# A two-helix minibinder against an Actinoallomurus CdiA-CT protein

A tryptophan sat between the two helices of this binder, touched by both. It belonged to the target, a bacterial CdiA-CT RNase A domain-containing protein from Actinoallomurus (possibly just one domain of it). All structures and binding changes here were computed, and none was checked by experiment.

Target sequence: MAKDDEIYYAAEEIRNQAVHLNVASQNWQKAWQNIRTAELPPDAFGNIGREVGYPSQFNSYAEQVVQKLWRGSQSLSSGVNGLHLVANYYEQNDHRVTATVKMVRPDIGI

Starting binder, 65 residues: MSVVEKLEETRSIIEDALGVLRRMISILEELGDDVFEGPIRALIKTIKNLERIKDIIDDVLDALS

Predicted structure:
């Protein structure tokens, strides 16, 4: 009998990773709120930055951050949902497969 | 796209955002006016929050590998 230490994807372990990523969404909300408080008053550069040539590049950078945060939020949410789907698949099949761990690697034919 | 590929994409987006945030801080620090102290602090907090998210993503990617 070949060694049976193939890779296991227990639904609980995968679900724990999804929970860990959901903690990340709280930090995402804080990052979003903090970038908004970094927004400058309408005249901040008018009083100081005029002589150094300025507000358009700073505003462009702020918009880039906002756009990246929106895209990152979508990608993260998709990853979290994907982990939940994988965990649900294993949970649905767990009691049918737990006694036959070897079937997890159908190409093992050693 | 797989879950791993989506998480790697998220990490890349965060790294890009961190670069832009550091440039924004550099602009305000070069100007050197105290009126920018509050905005600089808010940008630093944004960076810290994004770095924590990146650390969590790295931990999850390691666990899935």
């Amino acid at each position: 009998m070949a060694k049976d230490d193939e890779i296991y994807y227990a639904a609980e372990e995968i679900r724990n990773q999804a929970v860990h990523l959901n903690v990340a969404s709280q930090n995402w909300q804080k990052a979003w709120q903090n970038i908004r408080t970094a927004e400058l008053p309408p005249d901040a550069f008018g009083n100081i930055g005029r002589e150094v040539g300025y507000p358009s590049q700073f505003n462009s950078y702020a918009e880039q951050v906002v756009q990246k945060l929106w895209r990152g939020s979508q990608s993260l949410s998709s990853g979290v949902n994907g982990l939940h789907l994988v965990a649900n698949y294993y949970e649905q099949n767990d009691h049918r497969v737990t006694a036959t761990v070897k079937m997890v690697r159908p190409d093992i034919g050693i | 796209m797989s879950v791993v590929e989506k998480l790697e994409e998220t990490r890349s987006i965060i790294e890009d955002a961190l670069g832009v945030l550091r440039r924004m801080i550099s602009i305000l620090e070069e100007l050197g006016d105290d009126v920018f102290e509050g905005p600089i602090r808010a940008l630093i907090k944004t960076i810290k929050n994004l770095e924590r998210i990146k650390d969590i993503i790295d931990d999850v990617l390691d666990a899935l590998s």

The tryptophan was W28, on a largely helical site running from target L21 and L83 at one end to target L40, F45 and F58 at the other. Mutations always refer to the binder. Each mutant was compared with the reference, meaning the best design up to that point.

## Both helices and the patch around target L21

The first mutant was L7V+D16T+L21I+L43V. Binder L7, D16, L21 and L43 had touched target L21, K68, V65 and A38, respectively. With these mutations, the predicted complex weakened drastically. No reliable pose emerged. All four new residues branch at the beta carbon, which helices tolerate poorly, but no single culprit could be identified.

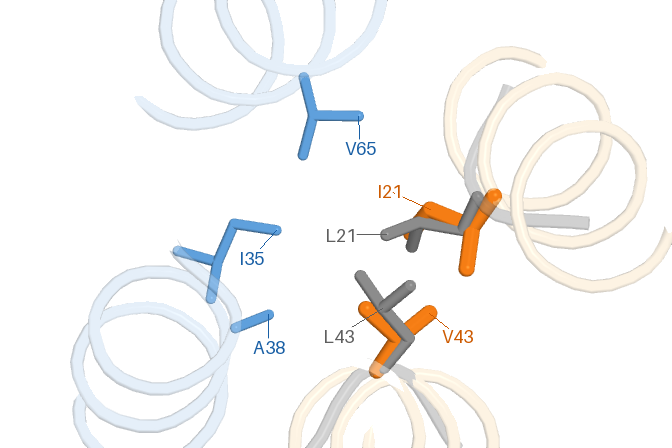
L21I and L43V overlaid on the reference pose near target I35, A38 and V65, with old side chains gray, new ones orange and target residues blue. In every panel, a dashed line is a polar contact in that particular model; the text follows the consensus of the predictions, so the two can differ.

In E9L+A42H+L50K+V60M, binder E9 had hydrogen-bonded to target S75, while A42 had met target T37 and A38, L50 target A31 and L69, and V60 target H20 and L21. This variant showed sharply reduced predicted binding. The binder docked differently, with M60 now against target F58, Y61 and A62. Putting a charged lysine into a hydrophobic contact may have contributed.

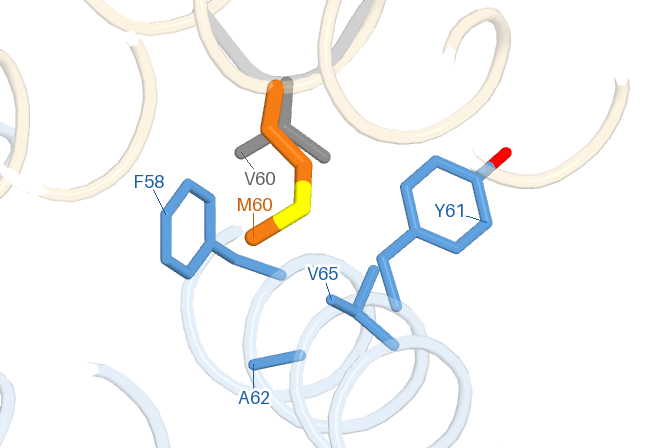
V60M near target F58, Y61, A62 and V65, with the reference binder overlaid on the mutant's pose.

V60N changed just that valine beside target H20 and L21. Here the computed verdict was strongly unfavorable. The asparagine lay against target Q17 and L21, and distant binder I27 let go of target Y54 and F58. A polar amide was probably a poor partner for the leucine.

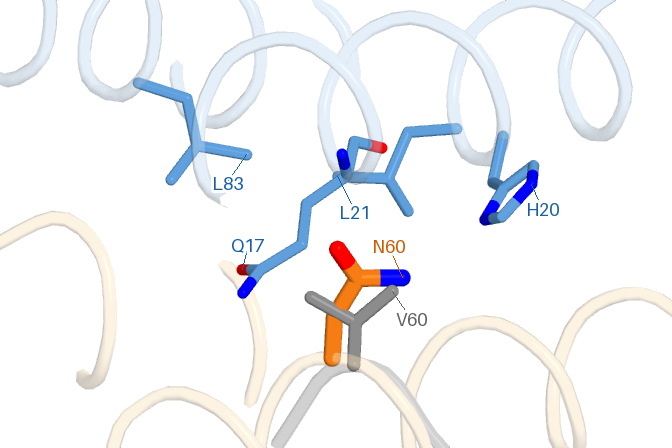
V60N beside target Q17, H20, L21 and L83.

I53M replaced a helix 2 residue resting on target A24, N27 and W28. All told, it was predicted to bind much more weakly. Methionine traded target N27 for L76, and binder T46 lost its hydrogen bond to the backbone of target I35. The longer chain may have shifted how helix 2 sat.

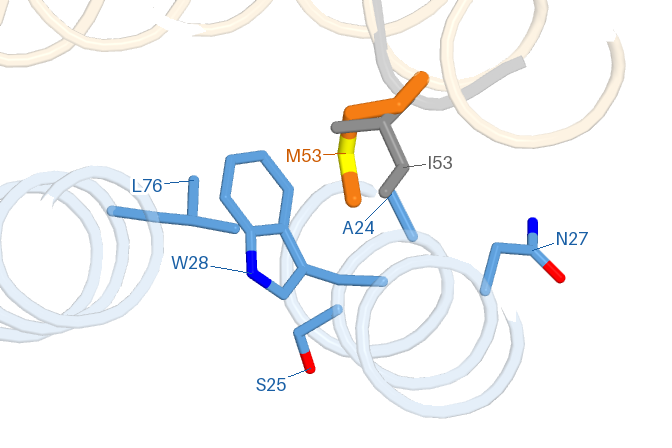
I53M among target A24, N27, W28 and L76.

## The K68 face and the helix 2 side

V20L altered a helix 1 residue lying on target Y61 and V65. As a variant of the reference, it was a stronger binder in the model and became the new reference. Leucine kept both partners and reached target Q64 and K68, while binder D16 gained a salt bridge to K68. The extra hydrophobic reach likely filled space that valine had left open.

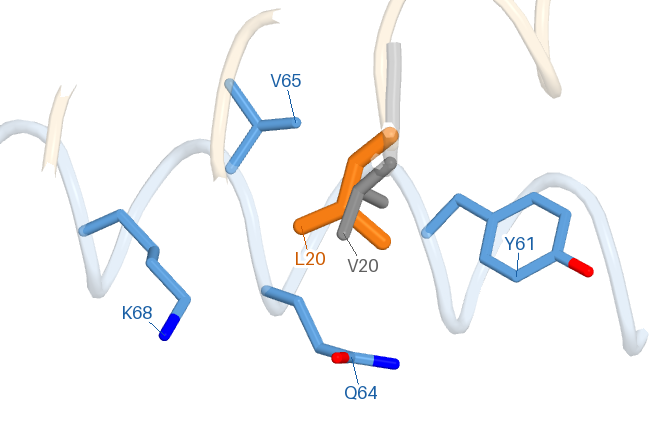
V20L with target Y61, Q64, V65 and K68.

Next came K6I+I13F+D16M+E30I. Binder K6 had contacted target S75 and S78, and I13 target K68, R71 and G72. D16 had the salt bridge, and E30 a hydrogen bond to target Y54. Owing to this set, the modelled complex weakened. The new residues kept similar neighbors, but the salt bridge and the Y54 hydrogen bond disappeared. Added hydrophobic surface apparently did not make up for them.

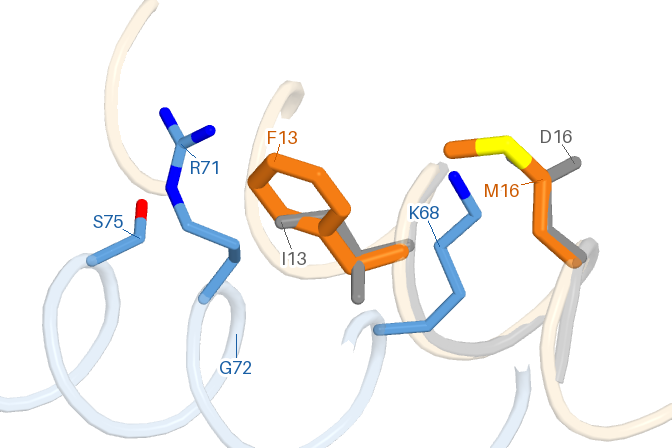
I13F and D16M near target K68, R71, G72 and S75.

N49S shortened a helix 2 residue touching target K30 and A31. The variant showed essentially unchanged predicted binding and was not kept. Serine held only A31, suggesting that the K30 contact was worth little.

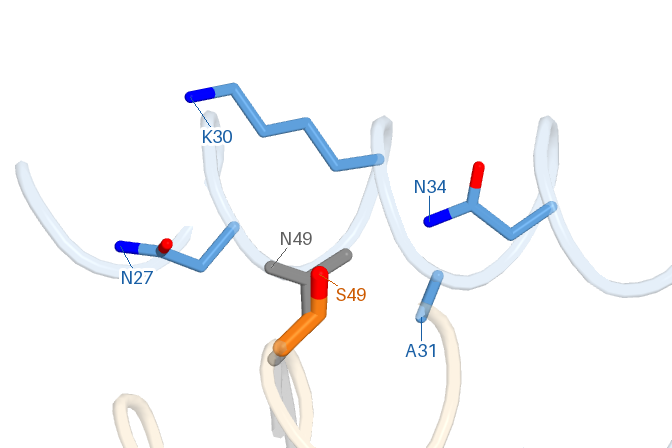
N49S near target N27, K30, A31 and N34.

I57W enlarged a residue that had only grazed target L21. The predicted verdict was heavily unfavorable, with no dependable pose. A light contact need not mean spare room, and the indole probably did not fit.

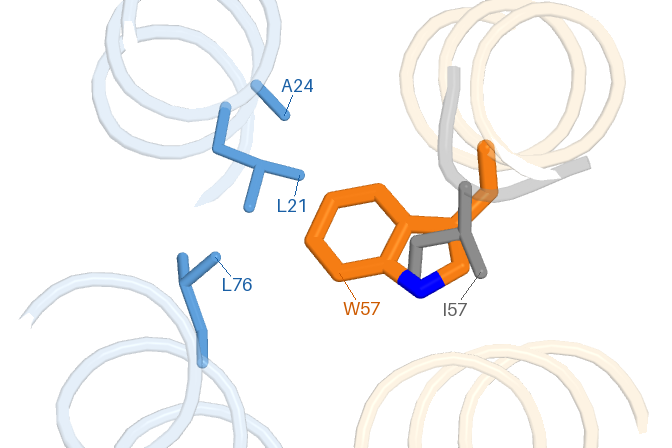
I57W near target L21, A24 and L76.

I56F changed an isoleucine nestled against target H20, L21, V23 and A24. Overall, the mutant was expected to bind far more weakly. The model could not place it with confidence, perhaps because a rigid ring could not follow that surface.

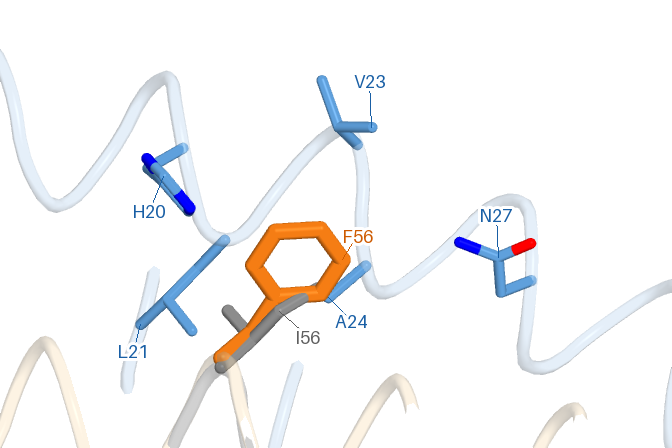
I56F beside target H20, L21, V23, A24 and N27.

D16N removed the charge from the aspartate paired with target K68. It was a much weaker predicted binder than the reference and had no convincing pose. Losing the charge pair was a plausible cause, though an incomplete one, since the mutant containing D16M had still docked.

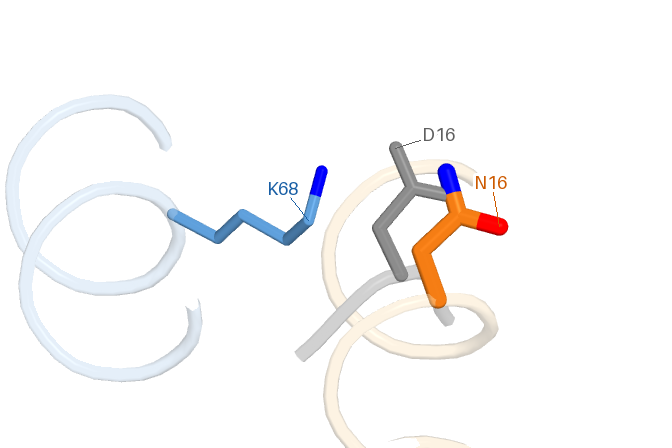
D16N next to target K68.

## The aromatic end and target L40

In E5M+L28F+F36Y+N49D, binder E5 had no lasting contact. L28 had touched target L40 and F58, F36 target L40 and A44, and N49 target K30 and A31. With these mutations, the computed complex weakened greatly. Both new rings met target F45 and left L40, D49 held nothing steadily, and binder E9 lost its bond to target S75. Extra bulk at this end may have tilted the binder.

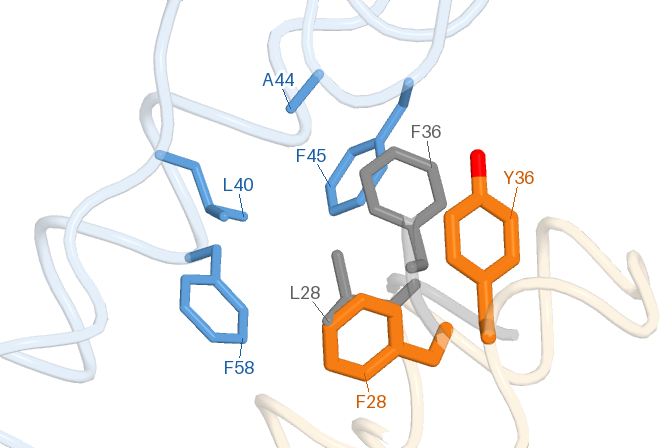
L28F and F36Y near target L40, A44, F45 and F58.

I13L+I27L+E30P+L50Y followed. Binder I13 had lain on target K68, R71 and G72, and I27 on target Y54, Q57, F58 and Y61. E30 had bonded to target Y54, and L50 had touched target A31 and L69. The variant showed greatly reduced predicted binding. Both leucines kept their partners, and Y50 even gained hydrogen bonds to target W28 and W32, but P30 lost contact. Proline in helix 1 and crowding by tyrosine were both suspects.

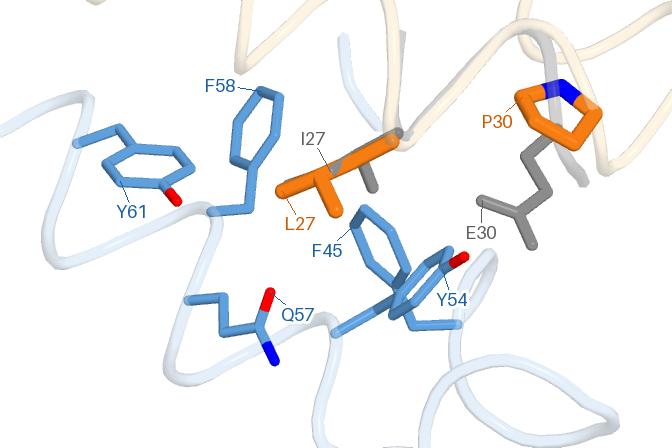
I27L and E30P near target F45, Y54, Q57, F58 and Y61.

P39T replaced a helix 2 proline resting on target L40. The computed verdict was neutral, and the reference stood. Threonine kept L40 and added target A38, while helix 2 lost contacts with target N27 and V23, possibly an even trade.

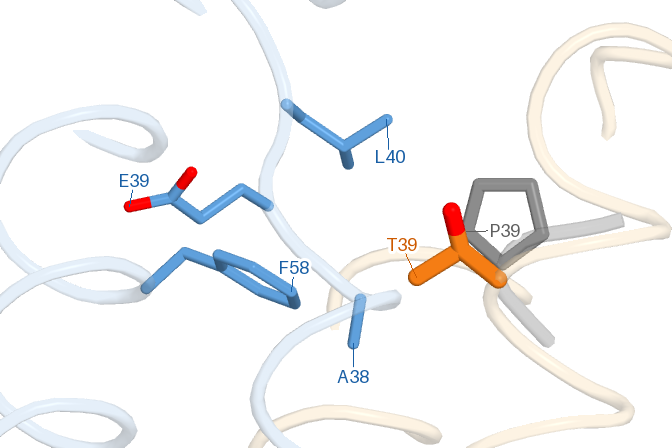
P39T beside target A38, E39, L40 and F58.

## Along helix 1 and the outer edges

In K6Y+A17I+M24Q+N49S, binder K6 had contacted target S75 and S78, and A17 had only brushed target V65 and K68. M24 had lain on target F58, Y61 and A62, and N49 on target K30 and A31. Taken together, the mutant was predicted to bind more strongly, and all four mutations entered the reference.

Y6 added target G79, and I17 settled onto target V65, K68 and L69. Q24 kept methionine's partners and hydrogen-bonded to the backbone of target F58. Since N49S alone had been neutral, the gain probably came from among the other three, through fuller packing or the new bond.

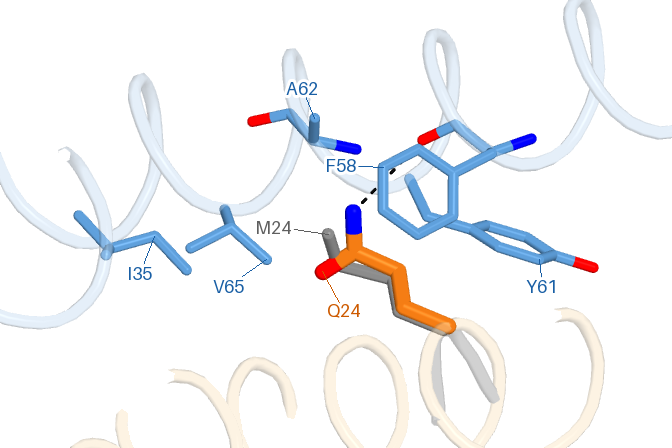
M24Q among target I35, F58, Y61, A62 and V65.

I17V+L20M+Q24L+V60W changed three binder residues along the target stretch from F58 to L69, plus the valine on target H20 and L21. It was a far weaker binder than the reference in the model, with no trustworthy pose. Leucine could not supply Q24's side-chain hydrogen bond, and tryptophan may have been too large, but the effects were inseparable.

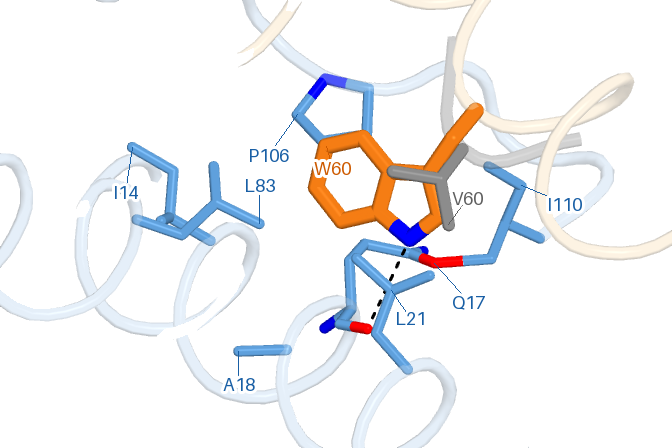
V60W near target Q17, A18, L21 and L83.

D55S altered a helix 2 residue with no persistent target contact. With this mutation, the predicted complex held about as well as before, and it was not adopted. Serine made no steady contact either, as expected for a position outside the interface.

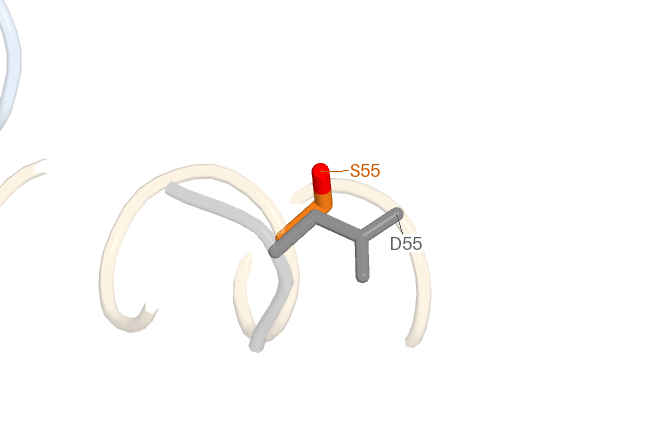
D55S, with no target residue near enough to be drawn.

L20E put a charge in place of the leucine on target Y61, Q64, V65 and K68. The variant showed reduced predicted binding. Glutamate merely skimmed Y61 and V65, and binder Q24 lost its bond to target F58. Together with V20L, this suggested that the spot favored hydrophobic bulk despite the nearby lysine.

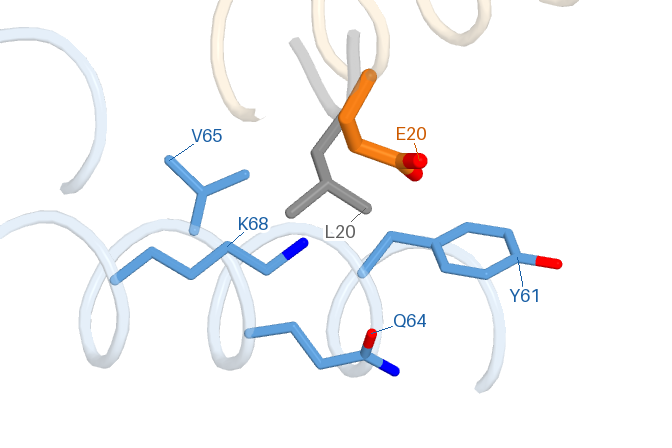
L20E near target Y61, Q64, V65 and K68.

In Y6L+T10A+I13A+L64K, binder Y6 had contacted target S75, S78 and G79. T10 had touched target W28 and hydrogen-bonded to target S75 and the L76 backbone. I13 had covered target K68, R71 and G72, and L64 target L83. The modelled verdict was unfavorable. The hydrogen bonds from positions 6 and 10 vanished, and A13 and K64 hardly reached the target, so the cost was plausibly shared.

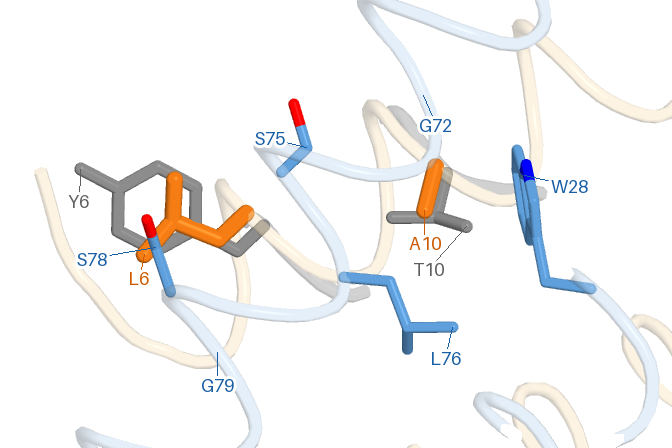
T10A and Y6L near target W28, G72, S75, L76, S78 and G79.

Y6E+E9P+I17Y+F36G changed the same tyrosine, along with binder E9, which had paired with target R71 and S75. I17 had sat on target V65, K68 and L69, and F36 on target L40 and A44. All told, the mutant was predicted to bind far more weakly. The pose changed, Y17 moved to target Y61, A62 and V65, and P9 and G36 made no steady contact. Proline and glycine may also have destabilized their helices.

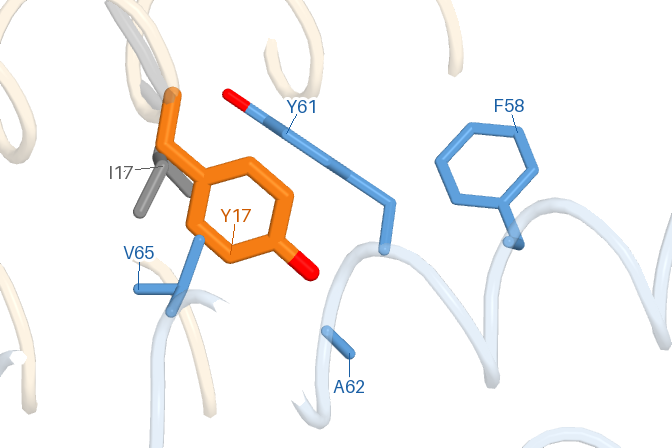
I17Y near target F58, Y61, A62 and V65, with the reference binder overlaid on the mutant's pose.

## The whole interface

The best design carried K6Y+A17I+V20L+M24Q+N49S. Its predicted binding was far better than the starting binder's, and its interface was modelled with confidence.

Final sequence: MSVVEYLEETRSIIEDILGLLRRQISILEELGDDVFEGPIRALIKTIKSLERIKDIIDDVLDALS

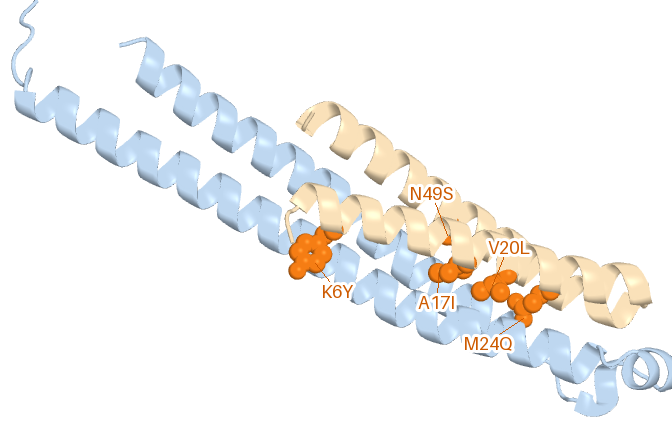
The final complex, with the target pale blue, the binder pale orange and side chains that differ from the start as orange spheres.

On helix 1, the predictions favored an aliphatic ridge of binder I13, I17 and L20 along target Y61 to G72, with the clearest evidence for leucine at position 20. Polar partners accompanied it: binder D16 for target K68, E9 for target R71 and S75, and T10 for target S75 and L76. Binder Y6 and Q24 belonged to the best combination but were never tested alone.

On helix 2, the predictions favored keeping compact, branched hydrophobic residues: binder I53 against target W28, and I56 and V60 against target H20 and L21. Binder positions 39, 49 and 55 tolerated the small polar residues tried.

The changes to avoid, going by the models, were aromatic rings at binder 56 or 57, methionine at 53, asparagine at 16 or 60, and glutamate at 20. New prolines in helix 1 also looked risky, though they appeared only alongside other mutations.